# Designing a nanobody against holo-[acyl-carrier-protein] synthase

Target, a bacterial holo-[acyl-carrier-protein] synthase: MIRGIGIDIIEVARIEANIHKYGQKFLDKVFTEEEQKYCQSFRQSSKNFAGRFAAKEAVVKALGTGLTGGLSWTDLAILNNEQGKPYLALTDTFKKHFKNPLIHISISHCQEYATATAIWEE

Starting nanobody: QVQLQESGGGLVQPGGSLRLSCAASGFTLRNYIMSWVRQAPGEGREWVSFILPNSDRTYYADSVKGRFTIARDNVKNTLYLLMDSLKSDDTAVYYCAKDSPDPSKMDYDYWGQGTQVTVSS

Predicted starting complex, target first:
Amino acid sequence: MIRGIGIDIIEVARIEANIHKYGQKFLDKVFTEEEQKYCQSFRQSSKNFAGRFAAKEAVVKALGTGLTGGLSWTDLAILNNEQGKPYLALTDTFKKHFKNPLIHISISHCQEYATATAIWEE
Amino acid sequence: QVQLQESGGGLVQPGGSLRLSCAASGFTLRNYIMSWVRQAPGEGREWVSFILPNSDRTYYADSVKGRFTIARDNVKNTLYLLMDSLKSDDTAVYYCAKDSPDPSKMDYDYWGQGTQVTVSS
Repeated sequence: MIRGIGIDIIEVARIEANIHKYGQKFLDKVFTEEEQKYCQSFRQSSKNFAGRFAAKEAVVKALGTGLTGGLSWTDLAILNNEQGKPYLALTDTFKKHFKNPLIHISISHCQEYATATAIWEE
Repeated sequence: QVQLQESGGGLVQPGGSLRLSCAASGFTLRNYIMSWVRQAPGEGREWVSFILPNSDRTYYADSVKGRFTIARDNVKNTLYLLMDSLKSDDTAVYYCAKDSPDPSKMDYDYWGQGTQVTVSS
């Protein structure tokens, strides 16, 4: 049974602007070290960052409560398996707070935008 | 009401050390991203360091890495900035700040009054 659905869309240029204006502070606030390492391995890393940003926003929207109770954006991570497919990884703190949620994500981007959806099941 | 009160600033020689304190009231400090931000005379605000909620994960601007340490005492509801190997470029008013929970804004919900740090020979 679906408990929540979230969608987000973001301009890649807004992510680029935030990286330019706020630098490492923005990256560290939103992305884990593992996510940063992966995204920065690409020449045009802003698309990868934008996709992850959109995915995290979609997850938070699907949960419907925002991040509260001492959670941060680095309690969610978009990681890649051996085949390069993205998947959602959650910290133990996040899992305890939301009672081990089952969440599916999908990410897409084009030249100017990144979008993501999240579906929260039982 | 939310209040943040910085203390521990002062005049120090290059290479010296200071410990800044920020007493928080009206909220539980460990539930939020907390930051140190500084402003040198005639310049904009520059983030220095922040610490994540319910975590020991800490982050630093390149200009202070290896020299400054952010720490949190959850019992005293107090944030610290331990500053070592101070340089003249570290001269600024230092503010304790509670970060906005919305990362798209990159803004701060509350600020303290600041404490002056002056590094001169």

The site on the target combines charged helix residues (K25, D28, K29, D75), aromatic ones (Y22, F53, W73) and a loop spanning L67 to S72. Numbering is sequential along each chain and follows no antibody scheme. All structures and binding changes here are computed, not measured.

Trial 1. The nanobody takes P53→H in CDR2 and D99→R in CDR3. P53 rests against target G70 and S72, while D99 forms salt bridges with target K25 and K29. Swapped into the starting design, the pair is predicted to impair binding and is dropped. No reliable pose emerges, but an arginine facing two lysines may be repelled.

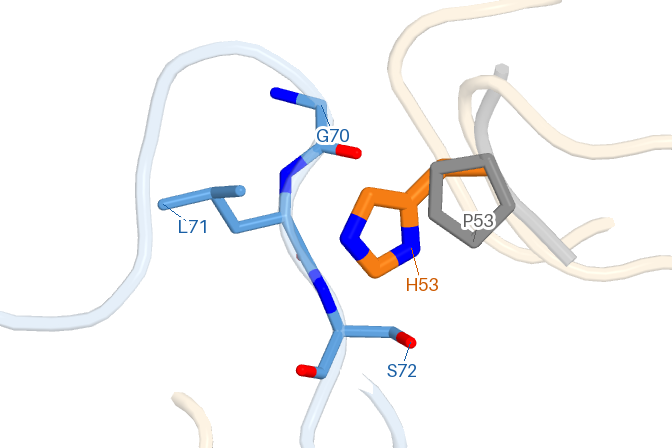
P53→H is overlaid on the earlier pose near target G70 and S72, with the old side chain gray, the new one orange and target residues blue. Dashes in these pictures mark polar contacts in a single prediction; only those that persist from model to model count as bonds in the text.

Trial 2. S35→E changes a CDR1 residue that grazes target K25, and D99→W replaces the same bridging aspartate. Binding drops, according to the model, and the starting design stays. The variant cannot be placed with confidence; tryptophan may be too bulky here, or glutamate may fit poorly.

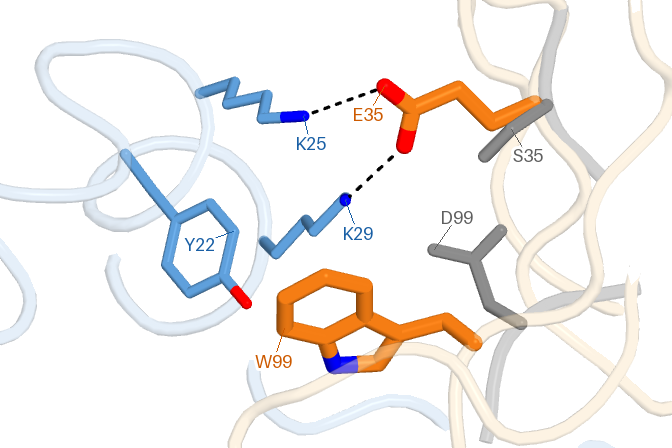
D99→W and S35→E are shown with target Y22, K25 and K29.

Trial 3. N54→R replaces a CDR2 residue hydrogen-bonded to the backbone of target G70, and P101→R a CDR3 residue that brushes target W73. The variant gains predicted affinity and becomes the best design so far. R54 keeps the G70 bond and adds a salt bridge to target D75. R101 bonds to the backbone of target L67 and L71 and, through its own backbone, to W73. Long hydrogen-bond donors plausibly suit this loop's carbonyls, though either mutation could carry the gain.

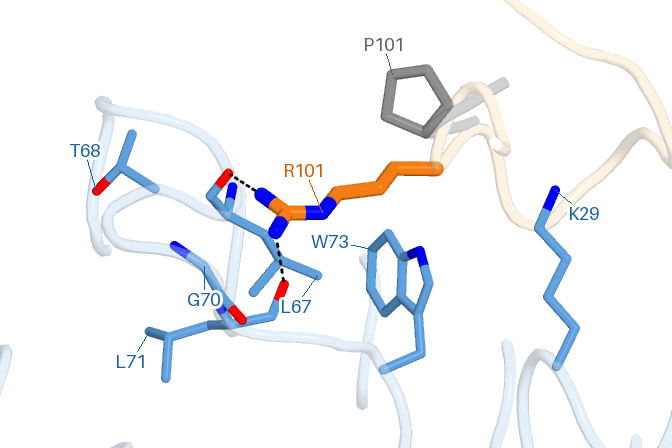
P101→R is shown with target L67, G70, L71 and W73.

Trial 4. Y32→S alters a CDR1 residue that just reaches target G70, while R54→G and R101→P replace both loop-binding arginines. One would expect this variant to bind far more weakly than the best design so far, and it is discarded. It has no trustworthy pose, perhaps because glycine and proline cannot supply the arginines' side-chain bonds.

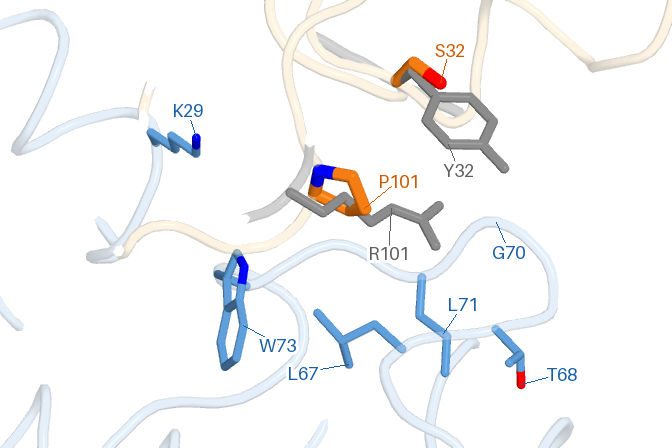
R101→P and Y32→S are overlaid on the earlier pose near target L67, G70 and W73.

Trial 5. N31→S changes a CDR1 residue lying against target G70, and Y59→E a CDR2 residue against target Q24. Together they leave predicted binding about the same, and neither is kept. S31 still meets G70, while E59 sits against target D28. Those like charges might be expected to hurt, so the contacts do not fully explain the result.

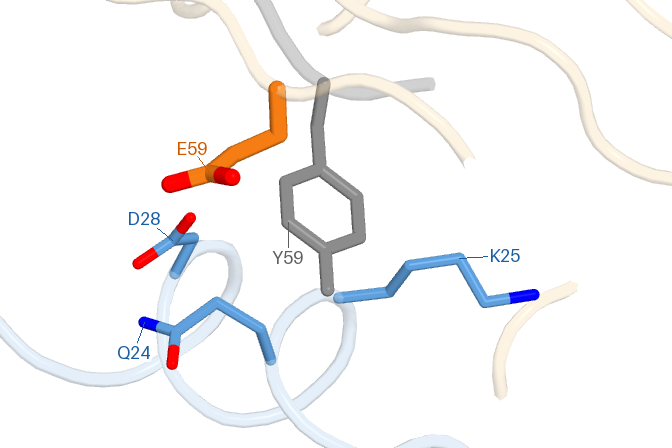
Y59→E is shown with target Q24, K25 and D28.

Trial 6. CDR3 receives S100→E and M106→W. S100 scarcely contacts target K29, whereas M106 nestles among target Y22, K25, F26 and K29. Modelled binding drops steeply, and the pair is set aside. No dependable pose results. A rigid ring may not fit where flexible methionine does, but the added acid could also be responsible.

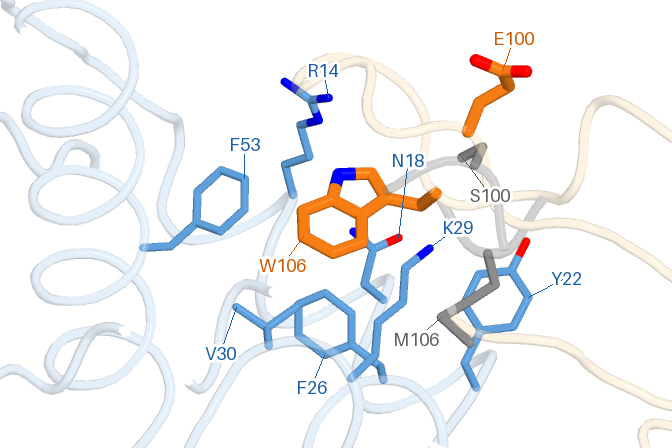
M106→W and S100→E are shown with target Y22, F26 and K29.

Trial 7. R54→G and R101→P again replace the arginines that hold the target loop and D75, now with nanobody Y32 intact. The result is a large loss of predicted affinity, so the arginines stay. The pose is again uncertain, and Y32→S is evidently not needed for a loss like that in trial 4.

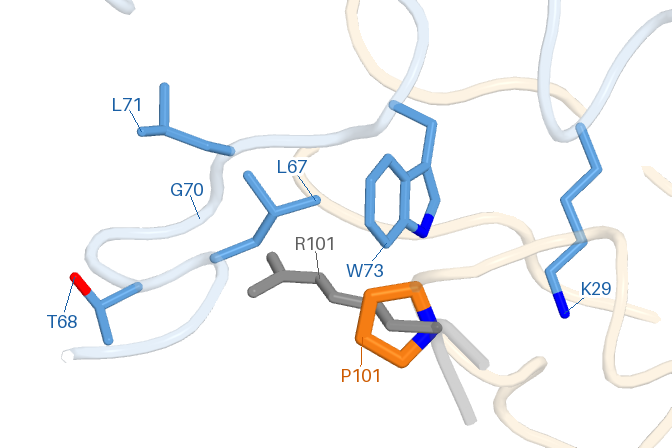
R101→P is overlaid on the earlier pose near target L67, L71 and W73.

Trial 8. Y32→N changes the tyrosine skimming target G70, and R101→K the arginine bonded to target L67, L71 and W73. One would expect about equally tight binding, and the best design so far stands. N32 makes no steady contact, and K101 retains only its backbone bond to W73. New bonds elsewhere, from nanobody D99 to target K25 and nanobody S100 to target K29, may compensate.

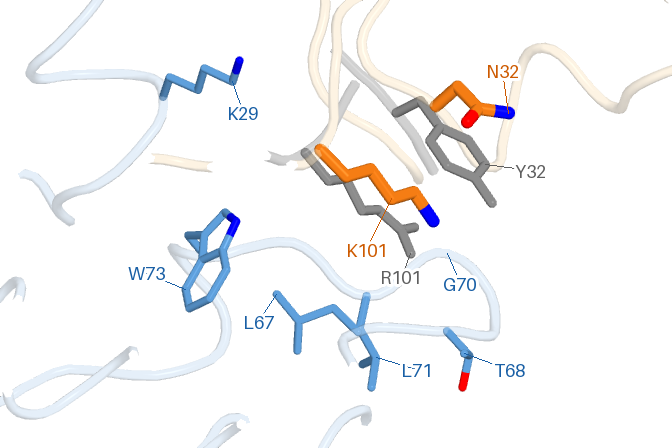
R101→K and Y32→N are shown with target L67, G70, L71 and W73.

Trial 9. L52→F enlarges a CDR2 residue touching target D28, alongside R101→K at the target loop. Swapped in, they boost predicted binding, and both are carried forward. F52 lies across target D28 and K29, and K101 now bonds to the backbone of target L67, G69 and L71. Since the lysine brings no gain in trial 8, the ring's broader packing is the likelier cause, though it is never tested alone.

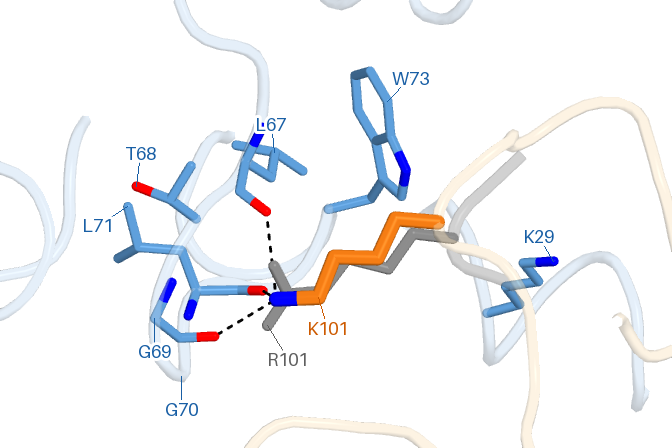
R101→K is shown with target L67, G69, L71 and W73.

Trial 10. F52→L comes with P103→E and S104→K in CDR3. F52 covers target D28 and K29; P103 presses against target F53, E57 and W73; S104 lightly touches target R14, N18 and F53. Binding falls sharply in the model, and none is retained. With no credible pose, one can only suspect repulsion, between E103 and target E57 or K104 and target R14, on top of lost packing.

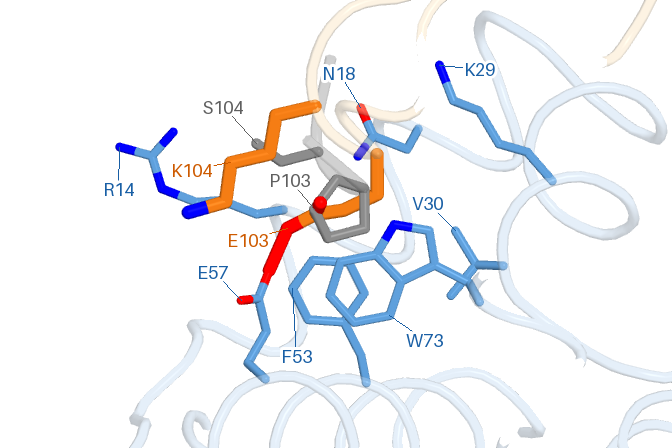
P103→E and S104→K are shown with target R14, F53, E57 and W73.

Trial 11. I33→L reshapes a CDR1 residue resting on target K29, and R54→K replaces the arginine contacting target G70, D75 and T93. The variant loses predicted affinity and is dropped. L33 has no stable contact, and K54 keeps only the D75 salt bridge. Both swaps preserve chemical class, which suggests that shape matters at one or both positions.

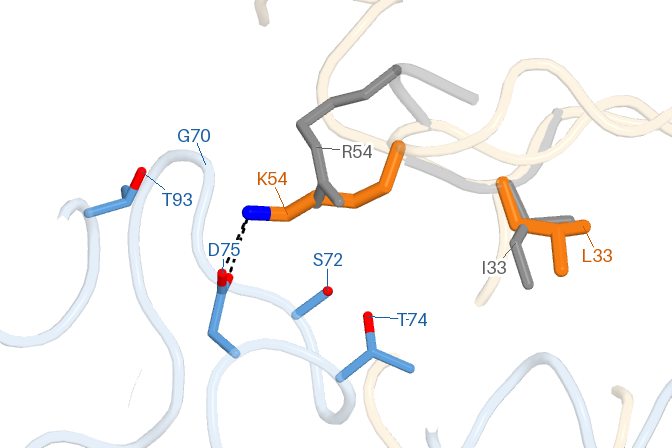
R54→K and I33→L are shown near target G70, D75 and T93, with the old binder overlaid on the new pose.

Trial 12. R57→I replaces a CDR2 residue salt-bridged to target D28, and K101→D the lysine bonded to the target loop. One would expect far weaker binding, and neither is adopted. The model finds no convincing pose. Isoleucine cannot pair with an acid, and aspartate cannot donate side-chain hydrogen bonds to carbonyls, so both may contribute.

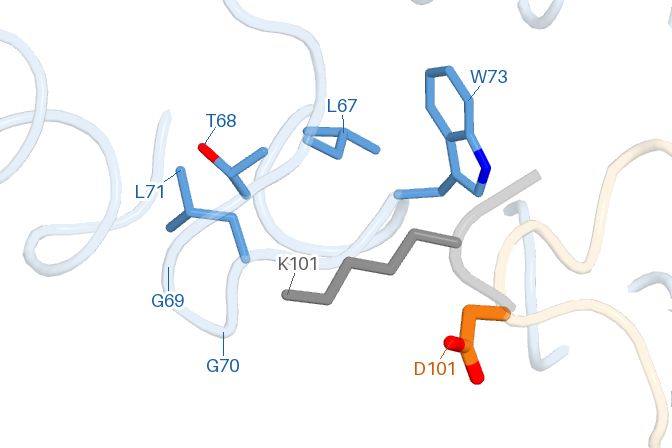
K101→D is shown with target L67, G69, L71 and W73.

Trial 13. D99→L replaces the aspartate bridging to target K29, and S104→L the serine close to target R14, N18 and F53. Added to the best design so far, they strengthen predicted binding and are kept. L99 lies against K29, while L104 meets F53 and makes a backbone hydrogen bond to N18. Lysine has a long hydrocarbon stem, so nonpolar packing can plausibly stand in for a salt bridge.

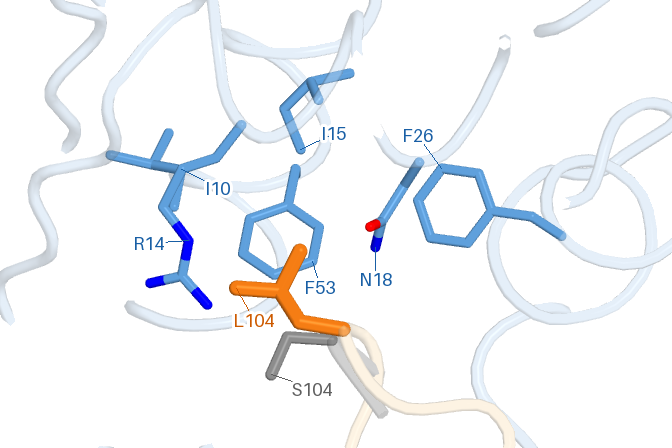
S104→L is shown with target I15, N18, F26 and F53.

Trial 14. R30→S changes a CDR1 residue with no steady contact, R57→K one salt-bridged to target D28 and E33, and K101→R one now bonded to target L71 and W73. Computed binding rises, and all three go forward. S30 stays out of contact, K57 keeps both bridges, and R101 adds packing and a hydrogen bond at target L67. Arginine's extra donors may span the loop better, although the earlier lysine variants show no consistent advantage for it.

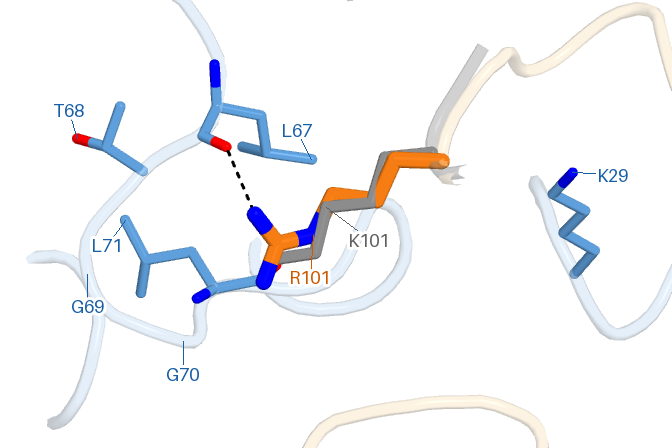
K101→R is shown with target L67, G69, G70 and L71.

Trial 15. R54→N, L99→D and R101→D replace the residues holding target G70 and D75, K29, and L67 and L71, respectively. The variant shows a large loss of predicted affinity and is discarded. D99 regains its K29 salt bridge, but N54 loses steady contact and D101 only grazes target W73. Releasing the loop probably contributes, as may the loss of nanobody F52 and K57 contacts with target D28.

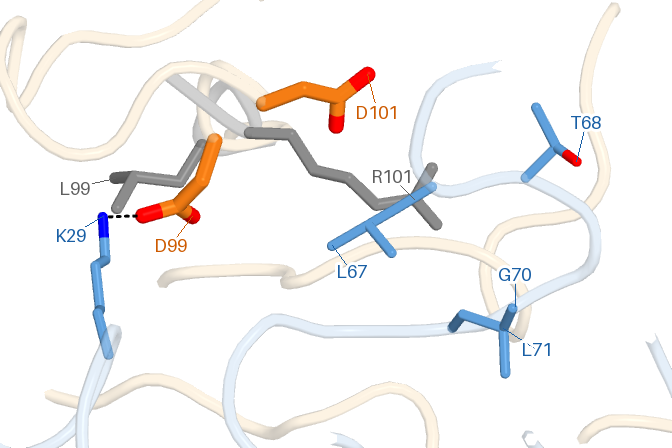
R101→D and L99→D are shown with target K29, L67 and L71.

Trial 16. R54→N and R101→D replace the same loop-binding arginines, with nanobody L99 left in place. One would expect weaker binding than with the best design so far, which stays. N54 again lacks steady contact, and D101 keeps just the backbone bond to target W73. The loss is smaller than in trial 15, suggesting that leucine suits position 99 better than aspartate, at least in this background.

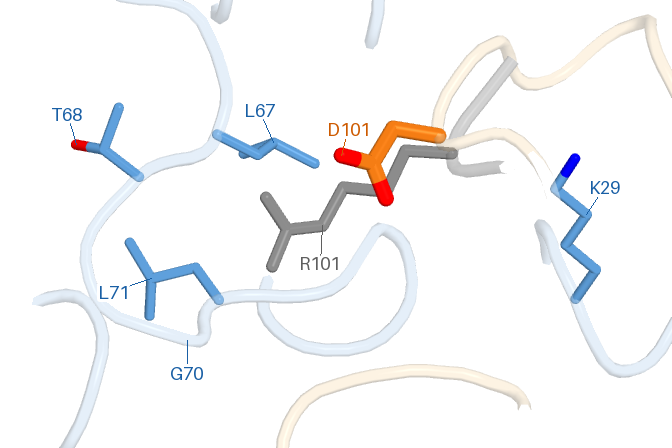
R101→D is shown with target L67, G70 and L71.

The best design overall comes from trial 14 and carries R30→S, L52→F, N54→R, R57→K, D99→L, P101→R and S104→L. Its interface is confidently modelled, and it is predicted to bind far better than the start.

Final nanobody: QVQLQESGGGLVQPGGSLRLSCAASGFTLSNYIMSWVRQAPGEGREWVSFIFPRSDKTYYADSVKGRFTIARDNVKNTLYLLMDSLKSDDTAVYYCAKLSRDPLKMDYDYWGQGTQVTVSS

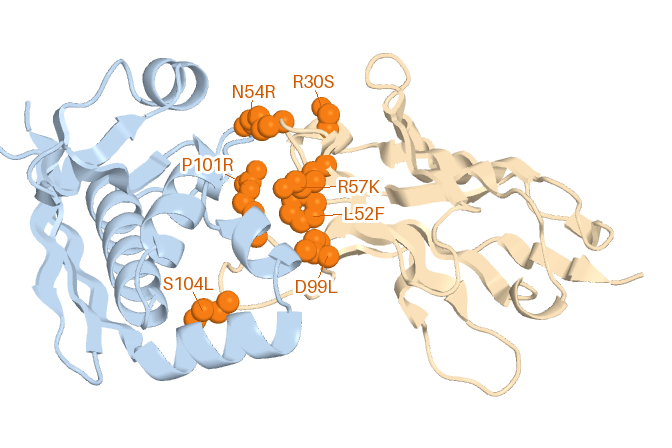
The final complex shows the target in pale blue and the nanobody in pale orange, with side chains that differ from the start as orange spheres.

Against this target, the predictions favor long, positive hydrogen-bond donors facing the loop: arginine at nanobody position 54, reaching target G70 and D75, and arginine or lysine at 101. Along the helix bearing target K25, D28 and K29, they favor nonpolar packing from nanobody I33, F52, L99 and M106, with a positive residue at 57 for target D28 and E33. Near target F53, they favor the nonpolar P103 and L104 of the nanobody.

They disfavor variants that remove both loop-binding side chains, put acids at nanobody positions 100, 101 or 103, introduce tryptophan at 99 or 106, or add positive charge at 99 or 104. Because the mutations come in groups, most of these single-position preferences remain inferences.